The target is a NUDIX hydrolase from Pseudomonadota; the binder is a nanobody.

Target sequence: MSKNEIDVGQIRRWFDKIDARKGIGQELYLAISQMTPSVNVDLIIKSPDDTSTLLTWRDDQYYGPGWHVPGGVIRFKEKMIERVYKVAITEFNRDLVEVNGPVGFHEMFNHTRDVRGHFVSFVFSVKFNKPPDPSLEVISEPFNGGWCWFDSCPNELIPNQAALKKYL

Starting binder, the first parent: QVQLQESGGGLVQPGGSLRLSCAASGSIFSFLAMGWYRQDPGKGRELVALIRNGGGTSYAGSVKGRFTISRDNAKNTVYLEMSSLKPEDTAVYYCNAERRGVGKYTDEFWGQGTQVTVSS

The two are predicted to dock like this:
Amino acid sequence: MSKNEIDVGQIRRWFDKIDARKGIGQELYLAISQMTPSVNVDLIIKSPDDTSTLLTWRDDQYYGPGWHVPGGVIRFKEKMIERVYKVAITEFNRDLVEVNGPVGFHEMFNHTRDVRGHFVSFVFSVKFNKPPDPSLEVISEPFNGGWCWFDSCPNELIPNQAALKKYL
Amino acid sequence: QVQLQESGGGLVQPGGSLRLSCAASGSIFSFLAMGWYRQDPGKGRELVALIRNGGGTSYAGSVKGRFTISRDNAKNTVYLEMSSLKPEDTAVYYCNAERRGVGKYTDEFWGQGTQVTVSS
């Protein structure tokens, strides 16, 4: 074997030790993310009267603090609808009474880096089974994990979600 | 590496009570949520109860009012208090934890499971 030759057989043997359904860890996720697109779901959470969209404030390591459309990376052999419900439960402690979708999709390419450089996201329009937790409502100063209803796209939507503006 | 260890399962008569514990090998403060799933043989795992880092809880409809999830951050442990147990609650119960990673990626951690059997 030459000094610089990649041993694909050994790579496959290492991967055989991984149960991807149980999570693969952030470091392995980052490594794989430079070789294949990540597939996401994004949740357009509508108010009961369809006039507003719920966003969350998050301190993002790469884009800085800002409003986010909530969503999640789909795991290996996870159905996208399963991830939609999981995001609602784990991020908001809510079930969903309406799930419409996918209503669209978007592709995102980061042209300056390969790690997390390519996403395909499926967009779902959803509604909670009951009002969001009022203790997490942002009234004035945003905080990590806070939420707010928006009638239109806020200026502080994180830049990498610009393609989602048409749903807001 | 986070490790989760369940305990407290066993055999109980209908109407009985059990307390399940899930001990984590590290601080649970950083998790988005921890909770309990259960699985019948040959079926997928279903959510039973969830507790978020902020304290909010969620329950499956079939256990609401009978089960209570709680946590002790000092002991890095999550509990499931099960009362008024029914034969349909028989399953392997798994502890689960979810931690936010980079972007929209999340890590999940699972315990090995503990058997609960409700025998009529």

Every structure, contact and outcome below is computed, not measured: likely, but unverified. Residues are numbered sequentially along each chain, not by an antibody scheme.

## Variant 1: Y105->Q and D107->E

Problem: In the parent, the binder's Y105 hydrogen-bonds through its side chain to the backbone of the target's I24 and packs against G25, Q26, Y29 and V73. The binder's D107 only grazes G25, Q26 and R75. Is there any predicted binding benefit from Y105->Q with D107->E?

Solution: None; the pair is a predicted liability, and the parent stays. The model finds no reliable placement for this variant, so its new contacts can't be read. Glutamine is polar and has no aromatic ring, which probably leaves the Y29 and V73 surface poorly covered.

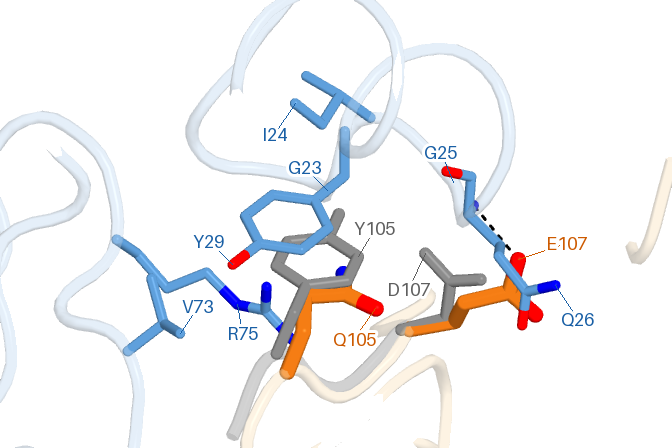
Binder replacements Y105->Q and D107->E, old side chains gray and new ones orange, near the target's I24, G25, Q26, Y29 and V73 in blue. These views use one predicted model apiece and draw its polar contacts as dashes; the text goes by what most predictions agree on, which may be fewer bonds.

## Variant 2: S58->K and Y105->P

Problem: The same Y105 is replaced again, now by proline. The binder's S58, which lightly touches the target's N93, becomes lysine. Is this variant predicted to bind worse than the parent?

Solution: Yes, worse, and the parent is unchanged. Again no trustworthy placement emerges. Proline also lacks an aromatic ring and a side-chain hydrogen-bonding group, a likely handicap at 105, though the lysine may contribute to the loss.

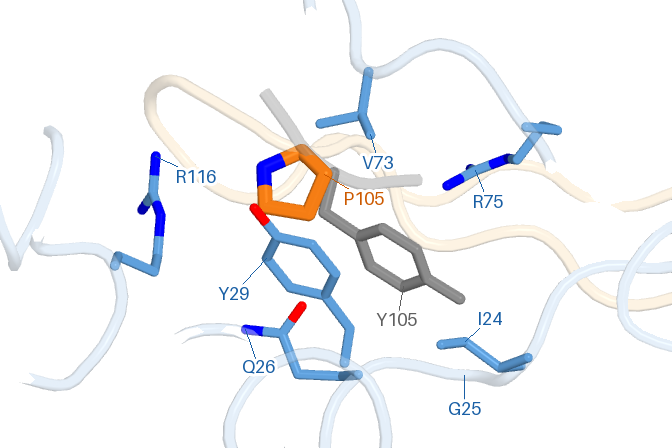
Binder replacement Y105->P beside the target's I24, G25, Q26, Y29, V73, R75 and R116.

## Variant 3: L32->I and Y105->L

Problem: Leucine now takes the place of Y105, keeping a nonpolar side chain but no ring. Nearby, the binder's L32, in slight contact with the target's T90, becomes isoleucine. Could you tell whether these replacements damage the modelled interface?

Solution: Yes, predicted binding likely suffers, so the parent stays. The modelled position is too uncertain to show new contacts. Leucine is nonpolar but not aromatic, so greasiness alone probably doesn't replace tyrosine here.

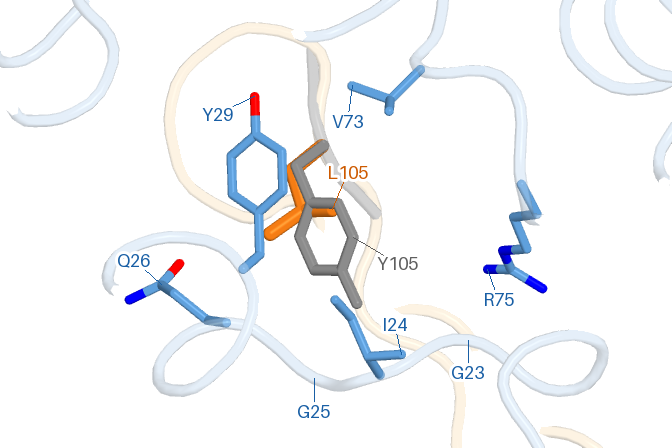
Binder replacement Y105->L near the target's G23, I24, G25, Q26, Y29, V73 and R75.

## Variant 4: R52->L and V102->Y

Problem: The binder's R52 hydrogen-bonds through its side chain to the backbone of the target's T90 and E91, and packs on F92 and N93. V102 makes a backbone hydrogen bond to Q26 and packs on Q26, Y29, L30, Y62 and R116. Would R52->L with V102->Y be a predicted step backward?

Solution: No, a predicted step forward, and this variant becomes the parent. L52 gives up the hydrogen bonds but packs on T90, F92 and N93. Y102 gives up the Q26 bond and packs on L30, Q61, Y62 and R116. Tyrosine's larger, aromatic side chain may help, but the two replacements can't be separated.

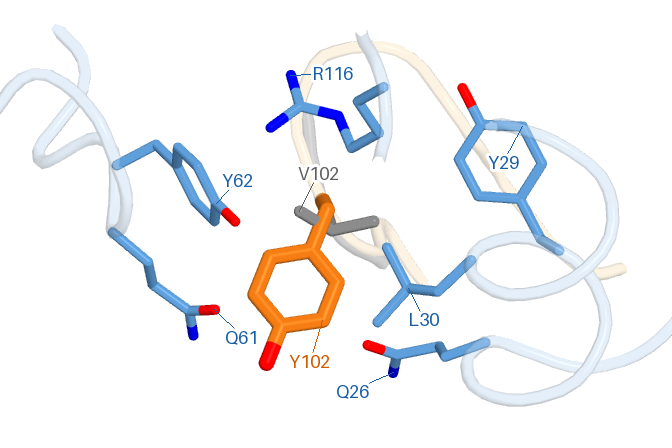
Binder replacement V102->Y among the target's Q26, Y29, L30, Q61, Y62 and R116.

## Variant 5: E98->Q and Y105->G

Problem: In the new parent, the binder's E98 forms salt bridges with the target's R75, R83 and K86. Y105 still reaches the backbone of I24 and G25 and packs on G25, Y29 and V73. Is any binding benefit predicted from E98->Q with Y105->G?

Solution: None; it is a large predicted liability, and the parent stays. No dependable placement is available. Glutamine has no negative charge to offer three positive residues, and glycine has no side chain to cover Y29. Either loss could matter.

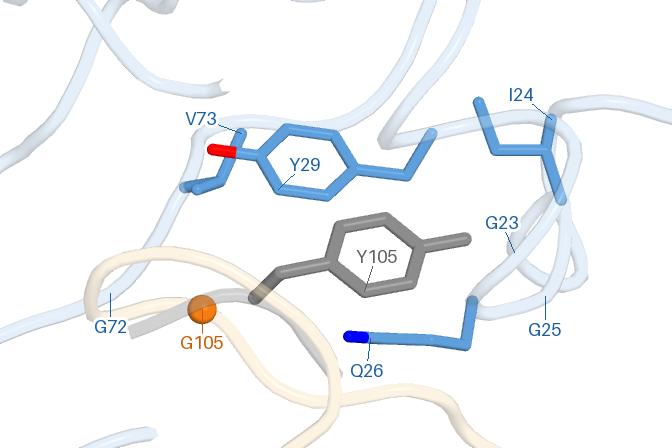
Binder replacement Y105->G near the target's I24, G25, Q26, Y29, G72 and V73.

## Variant 6: G101->Q and Y102->L

Problem: The binder's Y102 packs on the target's L30, Q61, Y62 and R116, while its neighbour G101 just brushes Q26 and R58. Is the variant with G101->Q and Y102->L predicted to bind worse than the parent?

Solution: Yes, worse; the parent carries on. The model can't place this variant with confidence. Leucine is smaller than tyrosine and not aromatic, so it probably covers less of this patch, but the added glutamine is an equally possible cause.

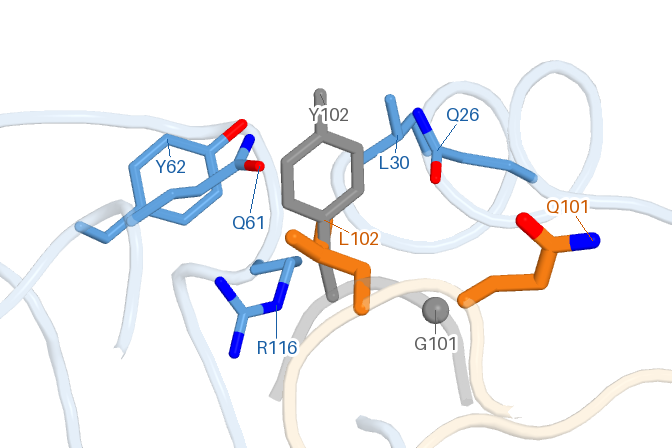
Binder replacements Y102->L and G101->Q near the target's Q26, L30, Q61, Y62 and R116.

## Variant 7: T57->I and T106->I

Problem: The binder's T57 makes a backbone hydrogen bond to the target's N93. T106 bonds to R75 through both backbone and side chain. Can you tell whether turning both into isoleucine damages the modelled interface?

Solution: Yes, binding is predicted to suffer, and the parent stays. I57 merely skims N93, and I106 keeps only its backbone bond to R75. Elsewhere, L52 loses T90 and F92, and E98 loses its R75 salt bridge. Isoleucine is bulkier and nonpolar, probably a poor match for these polar surroundings.

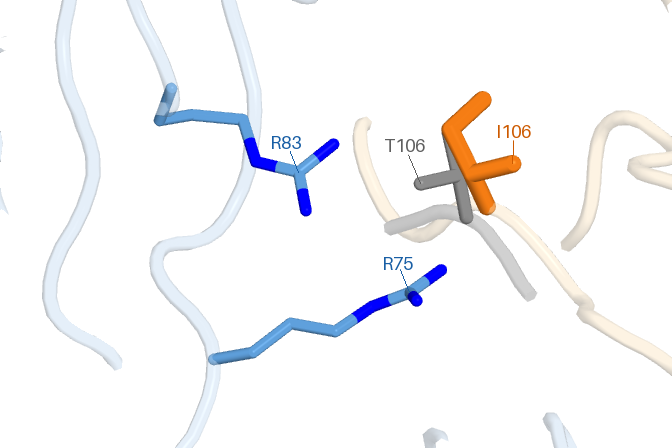
Binder replacement T106->I near the target's R75 and R83.

## Variant 8: L52->Y and G103->Q

Problem: The binder's L52 packs on the target's T90, F92 and N93, and G103 makes a backbone hydrogen bond to R58. Would L52->Y with G103->Q be a predicted step backward?

Solution: Yes, predicted binding worsens by a large margin; the parent stays. No new contacts can be trusted. Both replacements add bulk, so crowding is a plausible reason, though neither can be singled out.

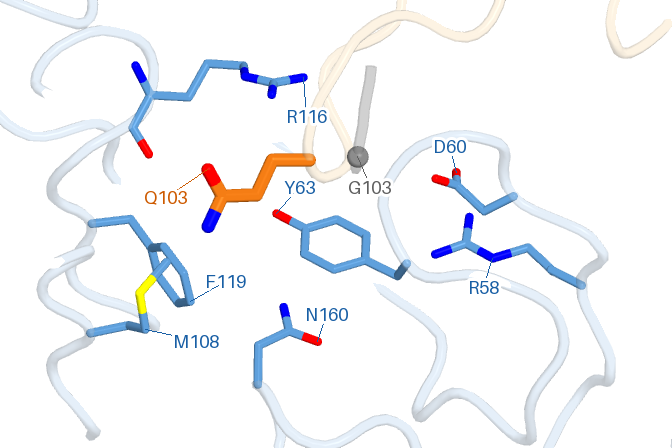
Binder replacement G103->Q near the target's R58, D60, Y63, M108, R116, F119 and N160.

## Variant 9: S58->H and K104->R

Problem: The binder's S58 hydrogen-bonds to the target's N93. K104 forms a salt bridge with D42, bonds to the backbone of V69, packs on G71 and G72, and pairs backbone to backbone with V73. Is any binding benefit predicted from S58->H with K104->R?

Solution: Yes, a large predicted benefit, and this variant becomes the parent. H58 packs on Y85 and D95 and hydrogen-bonds to D95. R104 keeps all of K104's listed contacts, despite lying near the like-charged R58 and R116. The binder also shifts: L47 gains contact with E82, while T57 loses its bond to N93. Histidine's larger, ring-bearing side chain probably helps it engage Y85 and D95, but the gain belongs to the pair.

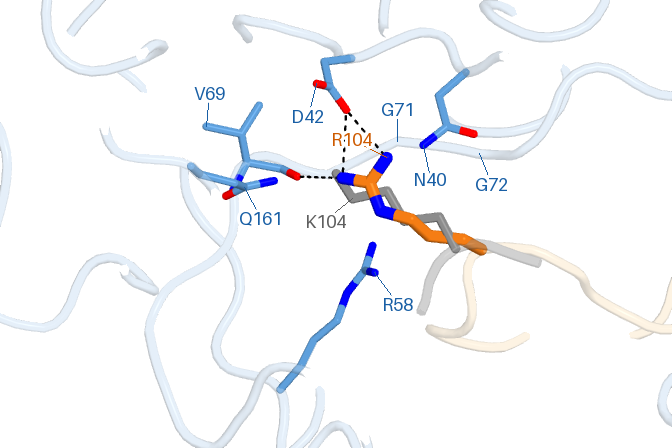
Binder replacement K104->R near the target's N40, D42, R58, V69, G71, G72 and Q161.

## Variant 10: A33->V and L52->K

Problem: After that shift, the binder's A33 lightly touches the target's I89 and T90, and L52 packs on I89, N93 and R94. Is the variant with A33->V and L52->K predicted to bind worse than the parent?

Solution: No, it is predicted to be better, and it becomes the parent. V33 packs on T90. K52 packs on I89, T90 and N93, and its side chain hydrogen-bonds to the backbone of T90. G54 and G56 gain backbone bonds to N93, while E98 loses its contacts with R75 and T90. Lysine probably helps by pairing a long nonpolar stem with a polar end; valine's extra size may help too.

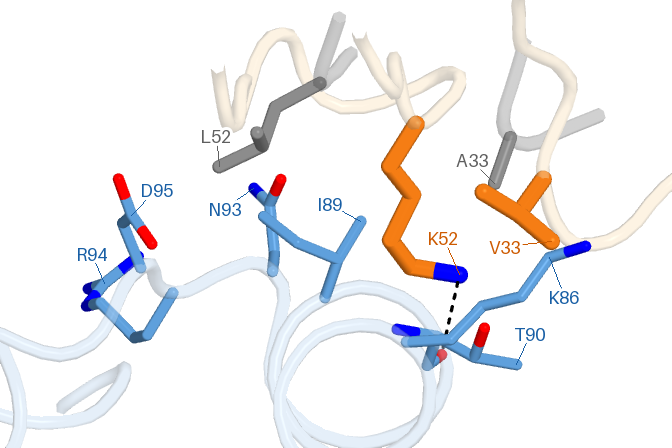
Binder replacements L52->K and A33->V near the target's K86, I89, T90, N93, R94 and D95.

## Variant 11: Y105->H and D107->L

Problem: In this parent, the binder's Y105 makes a backbone hydrogen bond to the target's Q26 and packs on Y29, V73 and R75. D107 hydrogen-bonds to Q26 and packs on it. Can you tell whether Y105->H with D107->L damages the modelled interface?

Solution: No, predicted binding likely holds at about the same level; the parent is kept. H105 packs only on Y29, and L107 packs on G25 and Q26 without the hydrogen bond. Histidine still presents an aromatic ring, which may be why the change is tolerated.

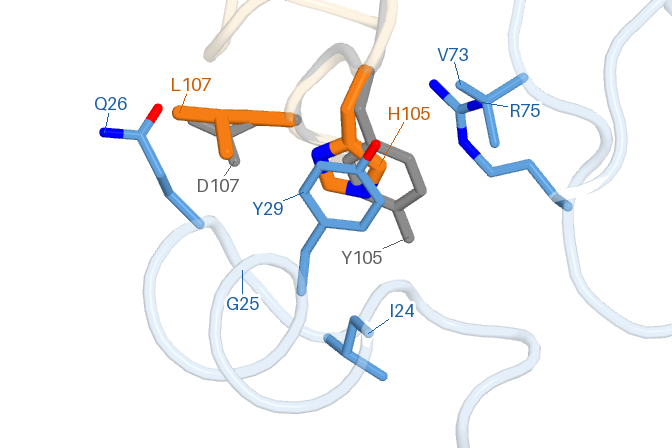
Binder replacements Y105->H and D107->L near the target's I24, G25, Q26, Y29, V73 and R75.

## Variant 12: V33->Y and N96->V

Problem: The binder's V33 packs on the target's T90, and N96 hydrogen-bonds to K86. Would V33->Y with N96->V be a predicted step backward?

Solution: Yes, a large one, so the parent stays. Y33 packs on T90 and gains a hydrogen bond to K86, but V96 has no lasting target contact. L32 loses T90, and L47 loses E82. Valine's nonpolar side chain can't replace asparagine's hydrogen bonding, a likely part of the cost.

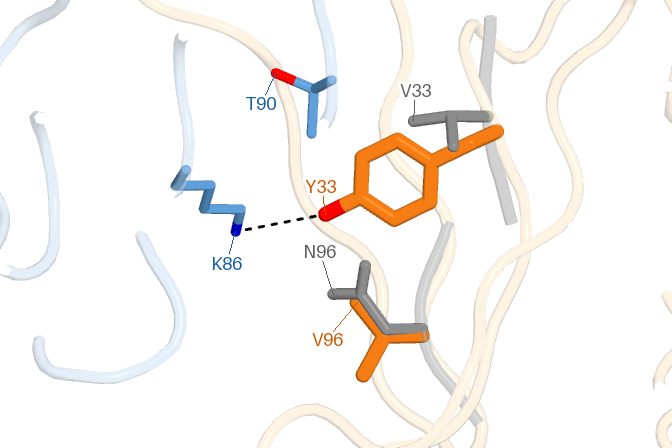
Binder replacements V33->Y and N96->V near the target's K86 and T90, with the old binder laid onto the new pose.

## Variant 13: L50->G and R100->K

Problem: The binder's L50 packs on the target's K86 and I89. R100 forms a salt bridge with E91. Is any binding benefit predicted from L50->G with R100->K?

Solution: None; it is a large predicted liability, and the parent stays. K100 keeps the salt bridge, whereas G50 holds no lasting contact. The binder shifts, and L47 loses E82. Removing leucine's nonpolar side chain is the likelier problem, though not an isolated one.

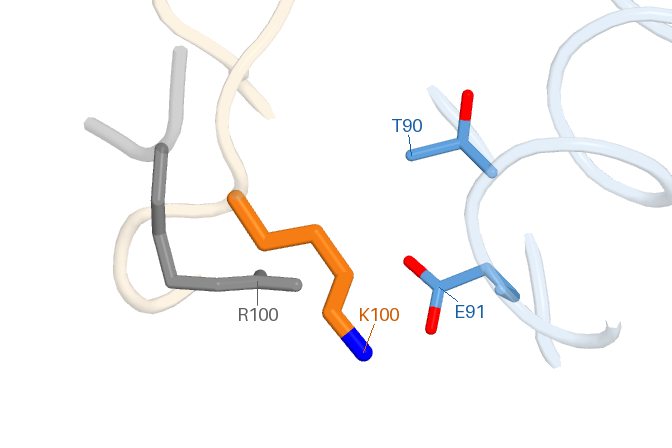
Binder replacement R100->K near the target's T90 and E91.

## Variant 14: T106->S and D107->P

Problem: The binder's T106 bonds to the target's R75 through backbone and side chain, and D107 hydrogen-bonds to Q26. Is the variant with T106->S and D107->P predicted to bind worse than the parent?

Solution: No, it is predicted to be roughly equivalent, and the parent is kept. S106 retains only the backbone bond, and P107 scarcely meets Q26. E98 regains a salt bridge with R75, which may offset those losses.

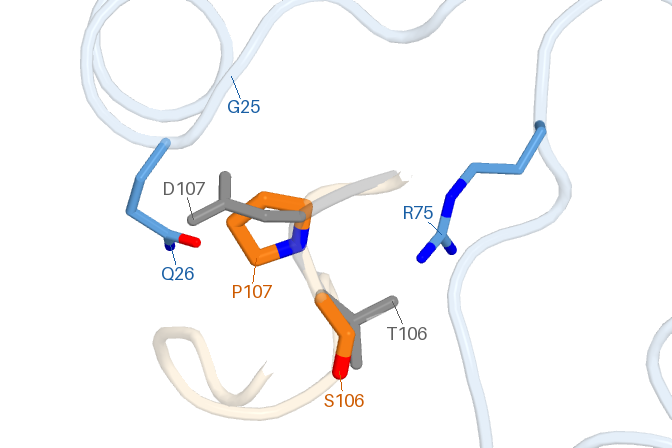
Binder replacements T106->S and D107->P near the target's G25, Q26 and R75.

## Variant 15: G56->F and N96->G

Problem: The binder's G56 makes a backbone hydrogen bond to the target's N93, and N96 hydrogen-bonds to K86. Can you tell whether G56->F with N96->G damages the modelled interface?

Solution: Yes, predicted binding likely suffers badly; the parent stays. F56 packs on I89 and N93 but loses the backbone bond, as does G54. G96 has no side chain to reach K86, so the lost polar contact probably hurts, alongside any effect of the bulky phenylalanine.

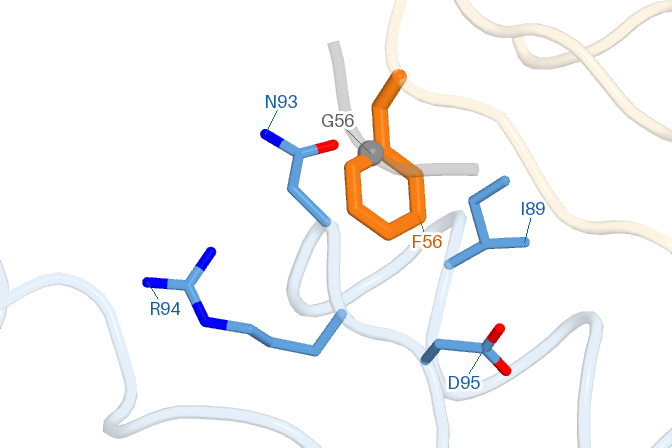
Binder replacement G56->F near the target's I89, N93, R94 and D95.

## Variant 16: L50->D and R104->Q

Problem: The binder's L50 packs on the target's K86 and I89. R104 forms a salt bridge with D42, bonds to the backbone of V69, and packs on G71 and G72. Would L50->D with R104->Q be a predicted step backward?

Solution: Yes, predicted binding worsens greatly, and the parent stands. No reliable placement remains to read. Aspartate is a poor match for nonpolar I89, and neutral glutamine can't form a salt bridge with D42; either could be responsible.

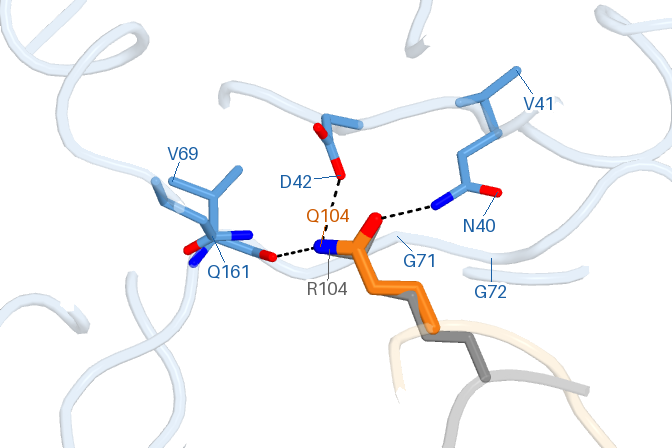
Binder replacement R104->Q near the target's N40, V41, D42, V69, G71, G72 and Q161.

## The overall best

The best design is the variant with A33->V and L52->K, built on the earlier gains. Relative to the start it carries A33->V, R52->K, S58->H, V102->Y and K104->R, and its predicted improvement is large.

Final binder: QVQLQESGGGLVQPGGSLRLSCAASGSIFSFLVMGWYRQDPGKGRELVALIKNGGGTHYAGSVKGRFTISRDNAKNTVYLEMSSLKPEDTAVYYCNAERRGYGRYTDEFWGQGTQVTVSS

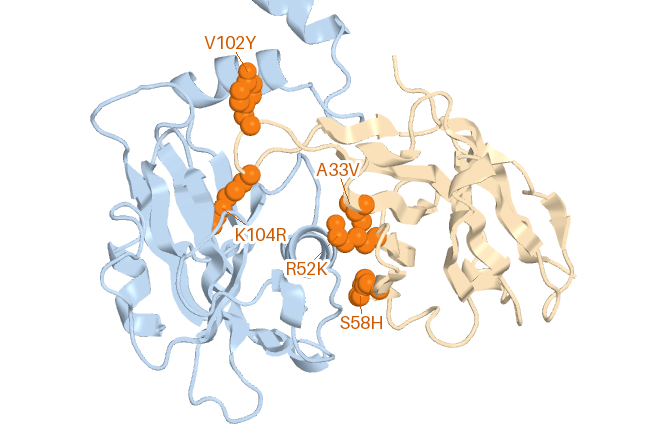
The whole final complex, target pale blue and binder pale orange, with side chains that differ from the start as orange spheres.

## What this target wants from a binder

The predictions favor matching charge where the target is charged. Keep a positive residue at binder position 104 for D42, with arginine in the best design, and a negative one at 98 for R83 and K86. R100 bridges E91; lysine can keep that contact, but its effect on binding was not isolated.

Position 105 favors an aromatic side chain over Y29: glutamine, proline, leucine and glycine all appear in losing variants, while histidine holds level. Tyrosine at 102 is favored near L30. Leucine at 50 suits I89, and asparagine at 96 suits K86; both replacements tried at each site accompany large predicted losses.

Around T90, N93 and D95, the best design uses valine at 33, lysine at 52 and histidine at 58. Position 107 looks forgiving, and serine is tolerated at 106. Avoid discarding the charges at 98 and 104, and be wary of bulk at glycines 56, 101 and 103. Because every variant changes two residues, these remain leanings, not proofs.